# Questions at a Charged Corner: A Nanobody Against a Nucleotidyltransferase

What stands out on this target's surface? An arginine, held on a short loop between two helices, with greasy helix faces on one side and acidic residues close by. A binder here has to satisfy charge and bury nonpolar surface at once.

What are the two partners? The target is a nucleotidyltransferase from Cyanobacteriota, possibly one domain of it. The binder is a nanobody, numbered sequentially along the chain shown.

Target sequence: MSSRTWKLRVRDILIAIESIRQRTSGLTYEAFSKNETLVDSILYKYVVIGEAARQIPEEIQKLAPDVPWRLMNDIRNVIAHEYFQVRLDIVWQGIHEELPLLVEPLQHLLESEAED

Starting nanobody sequence: QVQLQESGGGLVQAGGSLRLSCAASGRTAFINRVGWFRQAPGKEREFVATIDSIGGDTYYTDSVKGRFTISRDNAKNTVYLQMNSLKPDDTAVYYCAALYSLFDPDGPDPSYDYWGQGTQVTVSS

Structure prediction before any mutation:
Amino acid sequence: MSSRTWKLRVRDILIAIESIRQRTSGLTYEAFSKNETLVDSILYKYVVIGEAARQIPEEIQKLAPDVPWRLMNDIRNVIAHEYFQVRLDIVWQGIHEELPLLVEPLQHLLESEAED
Amino acid sequence: QVQLQESGGGLVQAGGSLRLSCAASGRTAFINRVGWFRQAPGKEREFVATIDSIGGDTYYTDSVKGRFTISRDNAKNTVYLQMNSLKPDDTAVYYCAALYSLFDPDGPDPSYDYWGQGTQVTVSS
């Protein structure tokens, strides 16, 4: 039961990452940054990723040390509290250079089944 | 998550030049800015220069303006500090540091999240 719960949160992260990729595919930074509705939806997905990561137990996080768990948690907190000072250029860089790197470690975590 | 490695320090005569390098590795996508700091024996660590990780805007402490230039090579994920017209007072251990944030800092001297081990610069008279 507990392994099922944290696995759902890991899947939530993976789904959010894929949704971000699909929504930004083929765009330039300029097109992204000028589309308020898109920007808001992407920032919401960052919050979802951070909240899901926060709900994963620390003992499970330690099984995937390559995942920057603290960063994901910090991103959620920072976006929620300082929305008007958000650096969209850094958000954009994260979409293309950081979020894709999370996919393999998170998929490996789901496949480990060590807790089963 | 982020590892910083300084290089390029050494011994140089007054009036000479050195170029320091700060190579970043790991999960670097959320680095907001990179800064150089220095600490002379018996003194507190002081800010030298900073560069925005994406936009390239720079800021320098007054004592190095016109002599030091901070720059960035995106392809190598490396920040440089070109130090010209060096003075004995520039003698210190130089550290690079990275701010890890989605937000602009409130002031010019935020708390930086990741630090290198330092490289010694010695300027002889």

How does the starting design sit? The arginine is the target's R87, and the binder's D52 (CDR2) and D104 (CDR3) both form salt bridges with it. The binder's F30 (CDR1) and L102 (CDR3) cover nonpolar helix residues, including the target's I75 and I90.

How far can the answers be trusted? Structures and outcomes alike are computed, not measured: a model scores predicted interfaces, and whether any design really binds is unknown. Each round tests a change on the working design, the best so far.

## The first loop on the helices

Would you say the F30I variant is a gain or a loss for binding?

Prediction: seemingly a large loss, so F30 stays. In the working design, F30 lies in CDR1 against the target's Y46, L71, I75, I90, G94 and E98. The model finds no placement for I30 that it trusts, so there are no new contacts to read. Isoleucine is nonpolar too, but it lacks an aromatic ring, which may be what this broad patch needs.

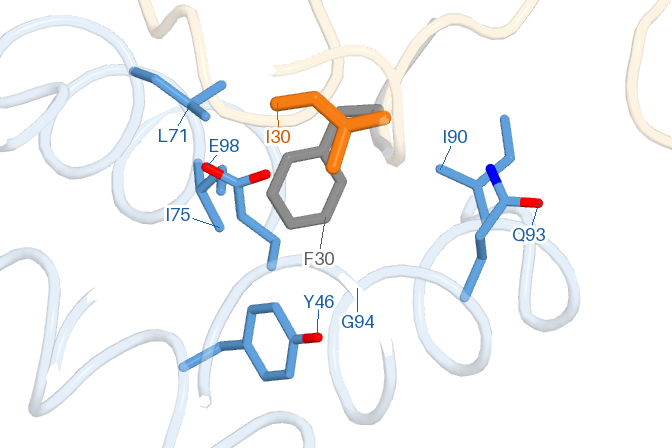
Close-up of F30I laid onto the earlier pose, old side chain gray, new one orange, and target residues including Y46, I75 and I90 blue. The close-ups each come from a single predicted structure, whose polar contacts are dashed; the text counts only contacts that most of the models share.

Is R33A an upgrade over the working design for binding?

Prediction: no, it's a large downgrade, and R33 is kept. This CDR1 arginine sits near the target's R87, a pairing of like charges that alanine would remove. The expected relief doesn't appear, and the variant has no reliable modelled pose. The listed contacts don't explain the result.

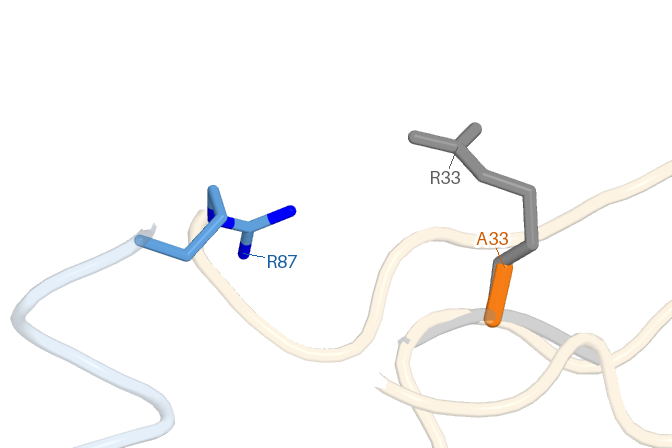
Close-up of R33A laid onto the earlier pose, with the target's R87.

Does the R27I substitution tend to improve or spoil binding to the target?

Prediction: it tends to spoil it, and R27 remains. At the edge of CDR1, R27 forms a salt bridge with the target's E98, its side chain hydrogen-bonds to the backbone of D66, and it rests against P68 and L101. The pose with I27 is uncertain. Isoleucine has no charge to offer E98 and cannot hydrogen-bond through its side chain, a likely reason for the loss.

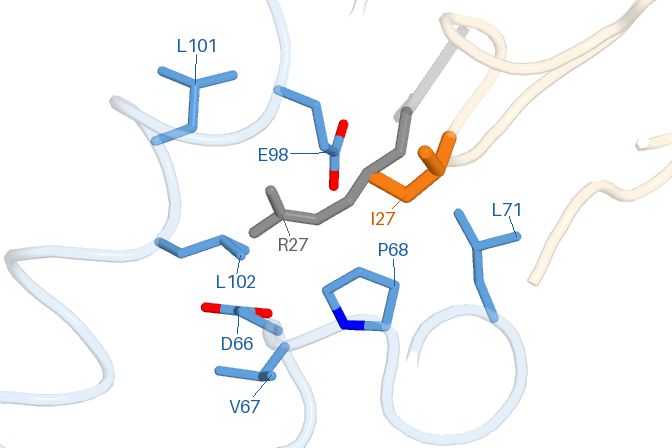
Close-up of R27I, with target residues including D66, P68, E98 and L101.

## The third loop and its neighbors

Where does the L102F variant land relative to the working design?

Prediction: below it, so L102 stays. This CDR3 leucine nestles among the target's I75, I90 and V91, while its backbone hydrogen-bonds with that of R87. No dependable pose emerges for F102. Phenylalanine is also nonpolar but bulkier, so a poor fit in this space is a plausible cause.

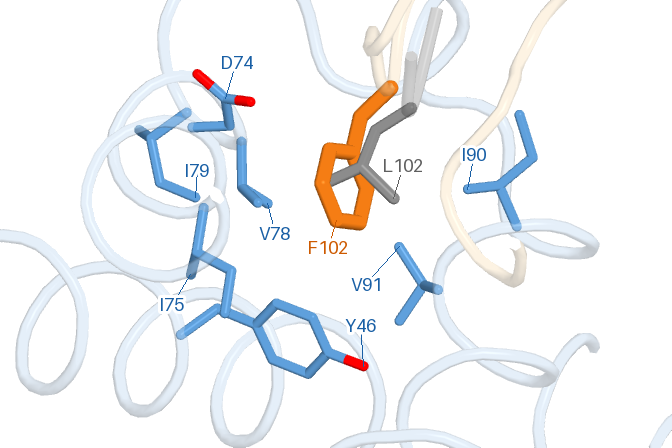
Close-up of L102F, with target residues including I75, I90 and V91.

How is binding affected by D52F and S101I, made together?

Prediction: very negatively, and neither substitution is carried forward. D52, in CDR2, holds a salt bridge with the target's R87, though it also lies near the like-charged D89. S101, in CDR3, makes only slight contact with I90. The pair yields no trustworthy pose. Phenylalanine cannot replace the charge on D52, which may contribute, but this round cannot divide the blame between the two changes.

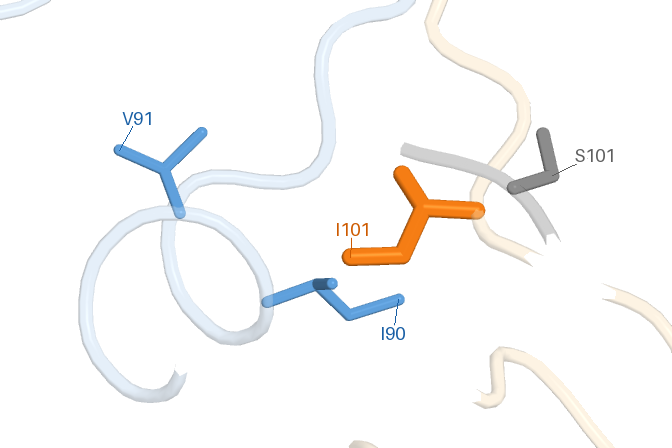
Close-up of S101I laid onto the earlier pose, with the target's I90 and V91.

Would you call the F103W variant a gain or a loss for binding?

Prediction: seemingly neither; it's a wash, and F103 is retained. F103, in CDR3, leans on the target's V78, I79, E82, Q85 and V86. W103 keeps V78, Q85 and V86 and adds a hydrogen bond to the backbone of V78. Both side chains are large and aromatic, which may be why the exchange changes so little.

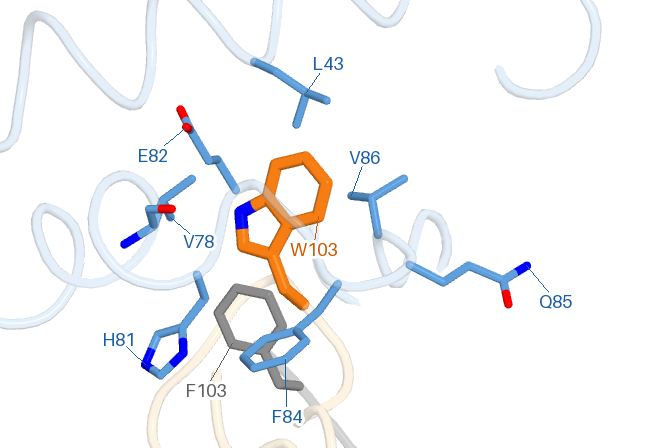
Close-up of F103W, with target residues including V78, E82, Q85 and V86.

## The second loop beside the arginine

Is G55T an upgrade over the working design for binding?

Prediction: yes, it's an upgrade, and T55 joins the working design. G55, in CDR2, has no steady contact with the target. T55 comes into light contact with R87 and D89, while the binder's A29 loses its contact with E98. A small polar side chain plausibly suits this charged neighborhood, though such faint contacts explain the gain only weakly.

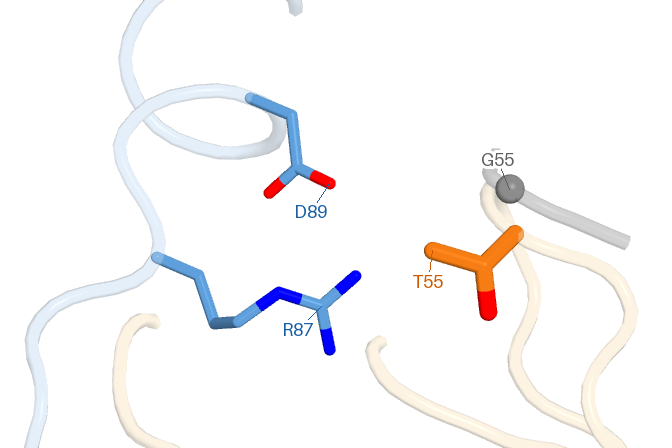
Close-up of G55T, with the target's R87 and D89.

Do S53W and F103R together tend to improve or spoil binding?

Prediction: they tend to improve it, and both are carried forward. S53, in CDR2, had no steady contact, and W53 only grazes the target's Q93. In CDR3, F103 had covered V78, F84 and V86; R103 reaches V78, E82 and Q85, with a salt bridge to E82 and a hydrogen bond to Q85. Some contacts made by A29 and D104 disappear. The new charge pairing may help, but this round alone cannot assign the credit.

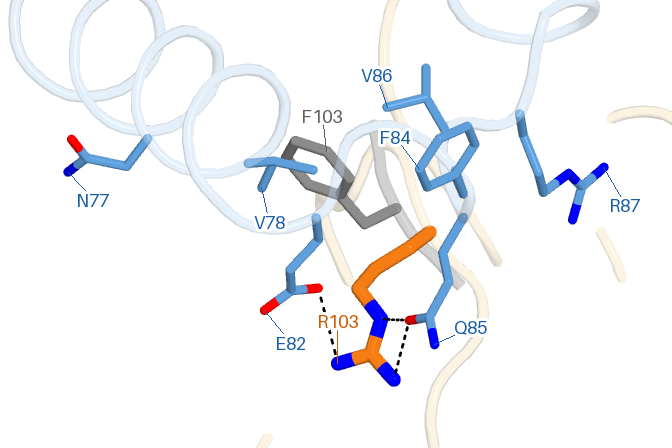
Close-up of F103R, with target residues including V78, E82, Q85 and V86.

## Around the target's I90

Where does the N32I variant land relative to the working design?

Prediction: far below it, so N32 stays. This CDR1 asparagine sits against the target's I90. Isoleucine might look like a natural partner for another isoleucine, yet the model cannot place it with confidence. The contacts offer no clear explanation.

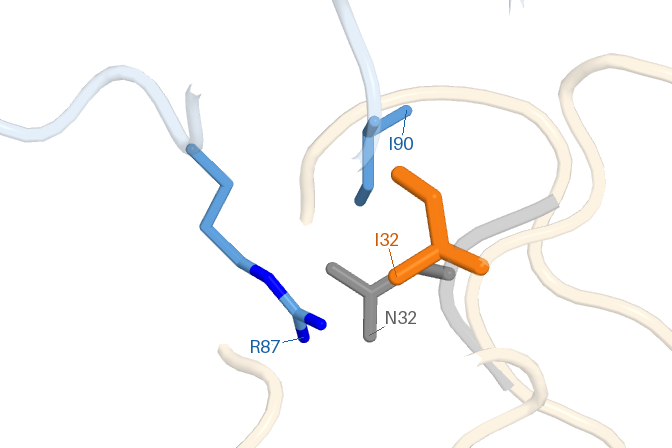
Close-up of N32I laid onto the earlier pose, with the target's R87 and I90.

How is binding affected by S101E?

Prediction: very negatively, and S101 is kept. In CDR3, S101 lightly meets the target's I90. No firm pose is found for E101. Glutamate is larger and negatively charged, and placing that charge beside a nonpolar residue is a plausible problem.

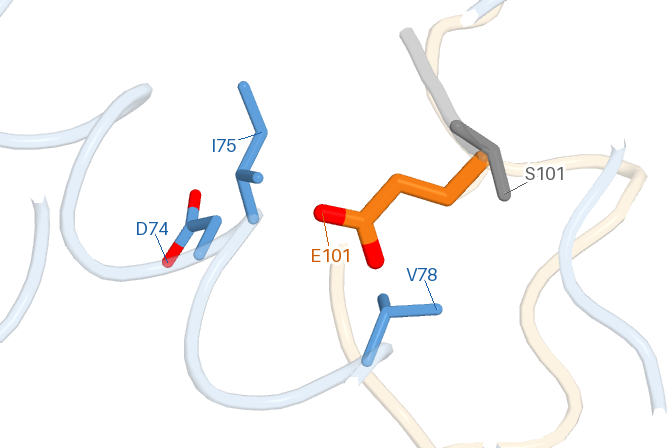
Close-up of S101E laid onto the earlier pose, with the target's D74, I75 and V78.

## Position 103 and the first loop

Would you say the R103F variant is a gain or a loss for binding?

Prediction: seemingly a loss, so R103 remains. F103 touches the target's V78, Q85 and V86 but gives up the salt bridge with E82 and the hydrogen bond to Q85. A29 regains a backbone hydrogen bond to Q93, and D104 again packs against R87. With W53 and T55 in place, this isolates a predicted preference for arginine over phenylalanine at 103, though the contacts alone don't settle why.

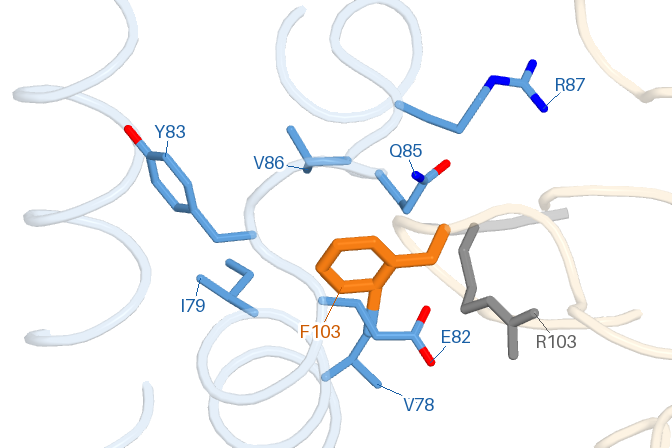
Close-up of R103F, with target residues including V78, E82, Q85 and V86.

Is F30W an upgrade over the working design for binding?

Prediction: no, it's a sideways move, and F30 is retained. W30 still covers the target's Y46, I75, I90, G94 and E98, trading L71 for M72 and L99. A29 also gains a backbone hydrogen bond to Q93. Keeping a large aromatic side chain probably preserves most of what F30 provides.

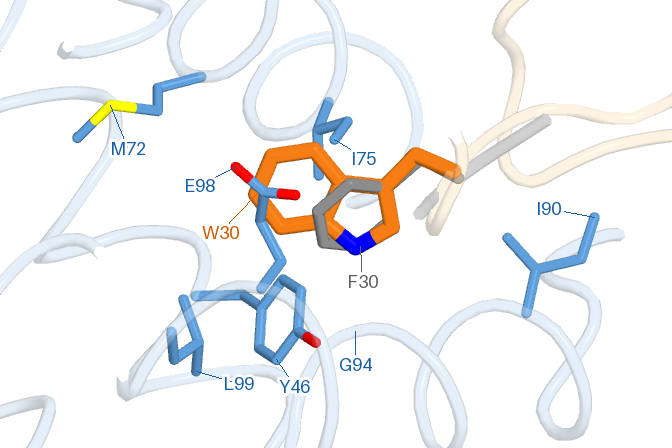
Close-up of F30W, with target residues including Y46, M72, I90 and L99.

Does the R103I substitution tend to improve or spoil binding?

Prediction: it tends to improve it, and I103 enters the working design. R103 had its salt bridge with the target's E82 and hydrogen bond to Q85; I103 merely packs against those two residues. A29 recovers its backbone hydrogen bond to Q93. The charge pairing therefore seems dispensable, but the contact changes don't account for a gain.

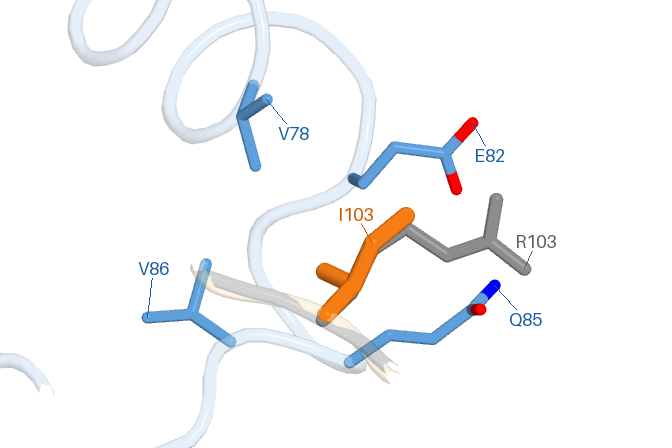
Close-up of R103I, with the target's V78, E82, Q85 and V86.

Where does the I103N variant land relative to the working design?

Prediction: far below it, and I103 stays. I103 rests on the target's E82 and Q85, whereas N103 has no pose the model trusts. Asparagine is short and polar, so it may supply neither isoleucine's nonpolar surface nor arginine's reach.

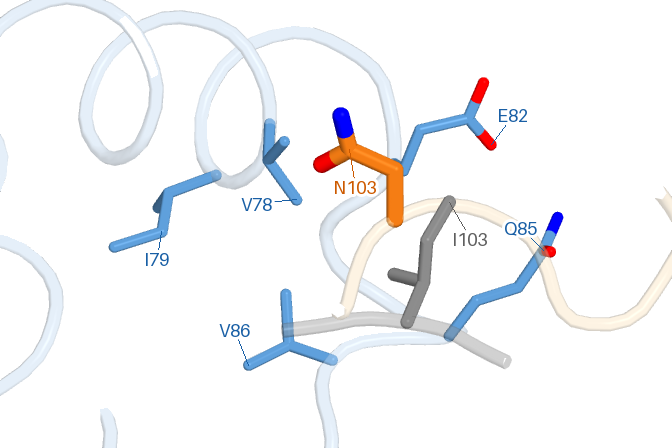
Close-up of I103N laid onto the earlier pose, with target residues including V78, E82 and Q85.

How is binding affected by I103H?

Prediction: very negatively, so I103 is kept again. H103 meets the target's V78, E82 and Q85 and even hydrogen-bonds to E82. Meanwhile, A29 loses its backbone hydrogen bond to Q93, and L102 loses contact with V86. Those losses may matter, but they hardly explain so large a drop.

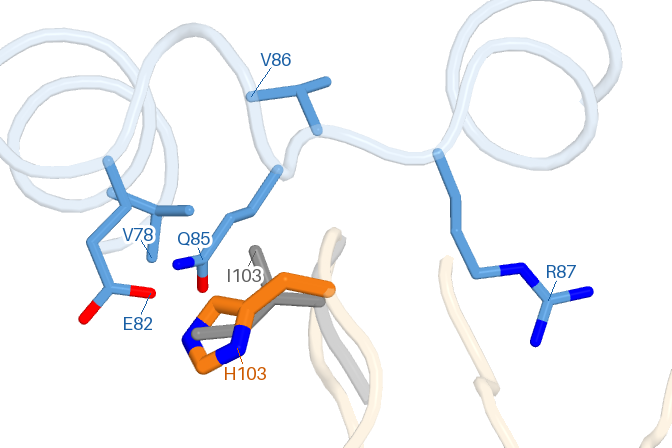
Close-up of I103H, with target residues including V78, E82, Q85 and V86.

Would you call the A29G variant a gain or a loss for binding?

Prediction: seemingly neither, and A29 remains. In CDR1, A29 hydrogen-bonds through its backbone to the target's Q93 and touches E97 and E98. G29 keeps the hydrogen bond but drops the packing. The side chain lost is only a methyl group, which fits the small effect.

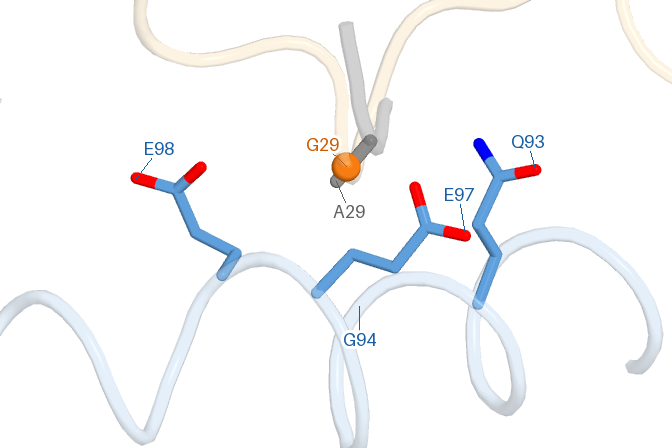
Close-up of A29G, with the target's Q93, G94, E97 and E98.

Is F30Y an upgrade over the working design for binding?

Prediction: yes, it's an upgrade, and Y30 is carried forward. Y30 still lies against the target's L71, I75, I90, G94 and E98, and now hydrogen-bonds to Y46. D104 also regains packing on R87. Tyrosine keeps the aromatic ring and adds a polar hydroxyl, a likely advantage beside Y46.

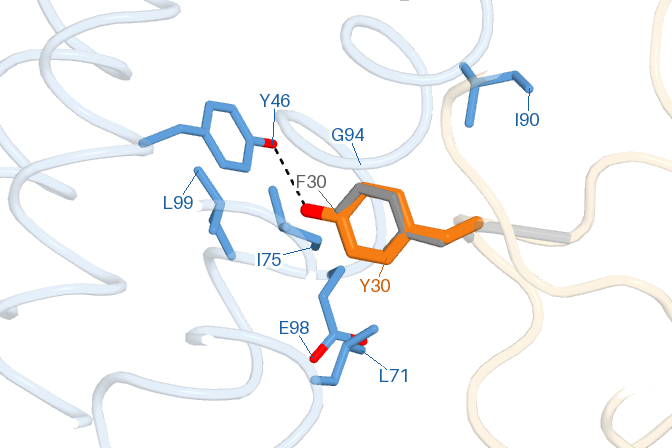
Close-up of F30Y, with target residues including Y46, L71, I75 and I90.

## What this target wants from a binder

Which design finishes best? The last working design, carrying F30Y, S53W, G55T and F103I, is predicted to bind far better than the start, with a confident modelled interface.

Final nanobody sequence: QVQLQESGGGLVQAGGSLRLSCAASGRTAYINRVGWFRQAPGKEREFVATIDWITGDTYYTDSVKGRFTISRDNAKNTVYLQMNSLKPDDTAVYYCAALYSLIDPDGPDPSYDYWGQGTQVTVSS

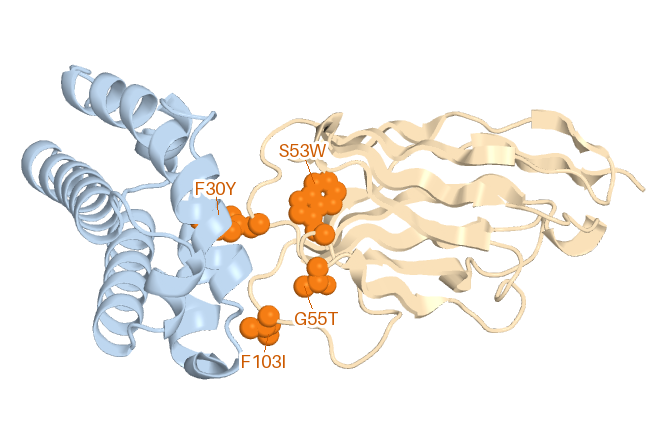
The whole final complex, target pale blue and binder pale orange, with the side chains that differ from the start as orange spheres.

Which positions carry the interface, and what do they need? The predictions favor an aromatic side chain at 30, best as tyrosine, over the target's I75 and I90 and beside Y46. They favor arginine at 27, facing E98 and D66, and leucine at 102 rather than the bulkier phenylalanine. D52 and D104 both pair with R87 in the final model; D104 was never varied, and D52 only alongside S101I, so their separate worth is untested.

Where is there room to change? At 103, isoleucine is favored over arginine, and arginine over phenylalanine, for reasons the contacts leave open. Threonine at 55 is favored over glycine. Tryptophan at 53 arrived with another substitution, so its own value is unknown. At 29, alanine and glycine look interchangeable.

What is best avoided? The predictions speak against isoleucine at 27, 30 or 32, alanine at 33, glutamate at 101, and asparagine or histidine at 103. The broader lesson is to match the greasy helix faces with well-fitting nonpolar or aromatic groups, keep opposite charges facing R87 and E98, and remember that an extra hydrogen bond does not guarantee a better predicted binder.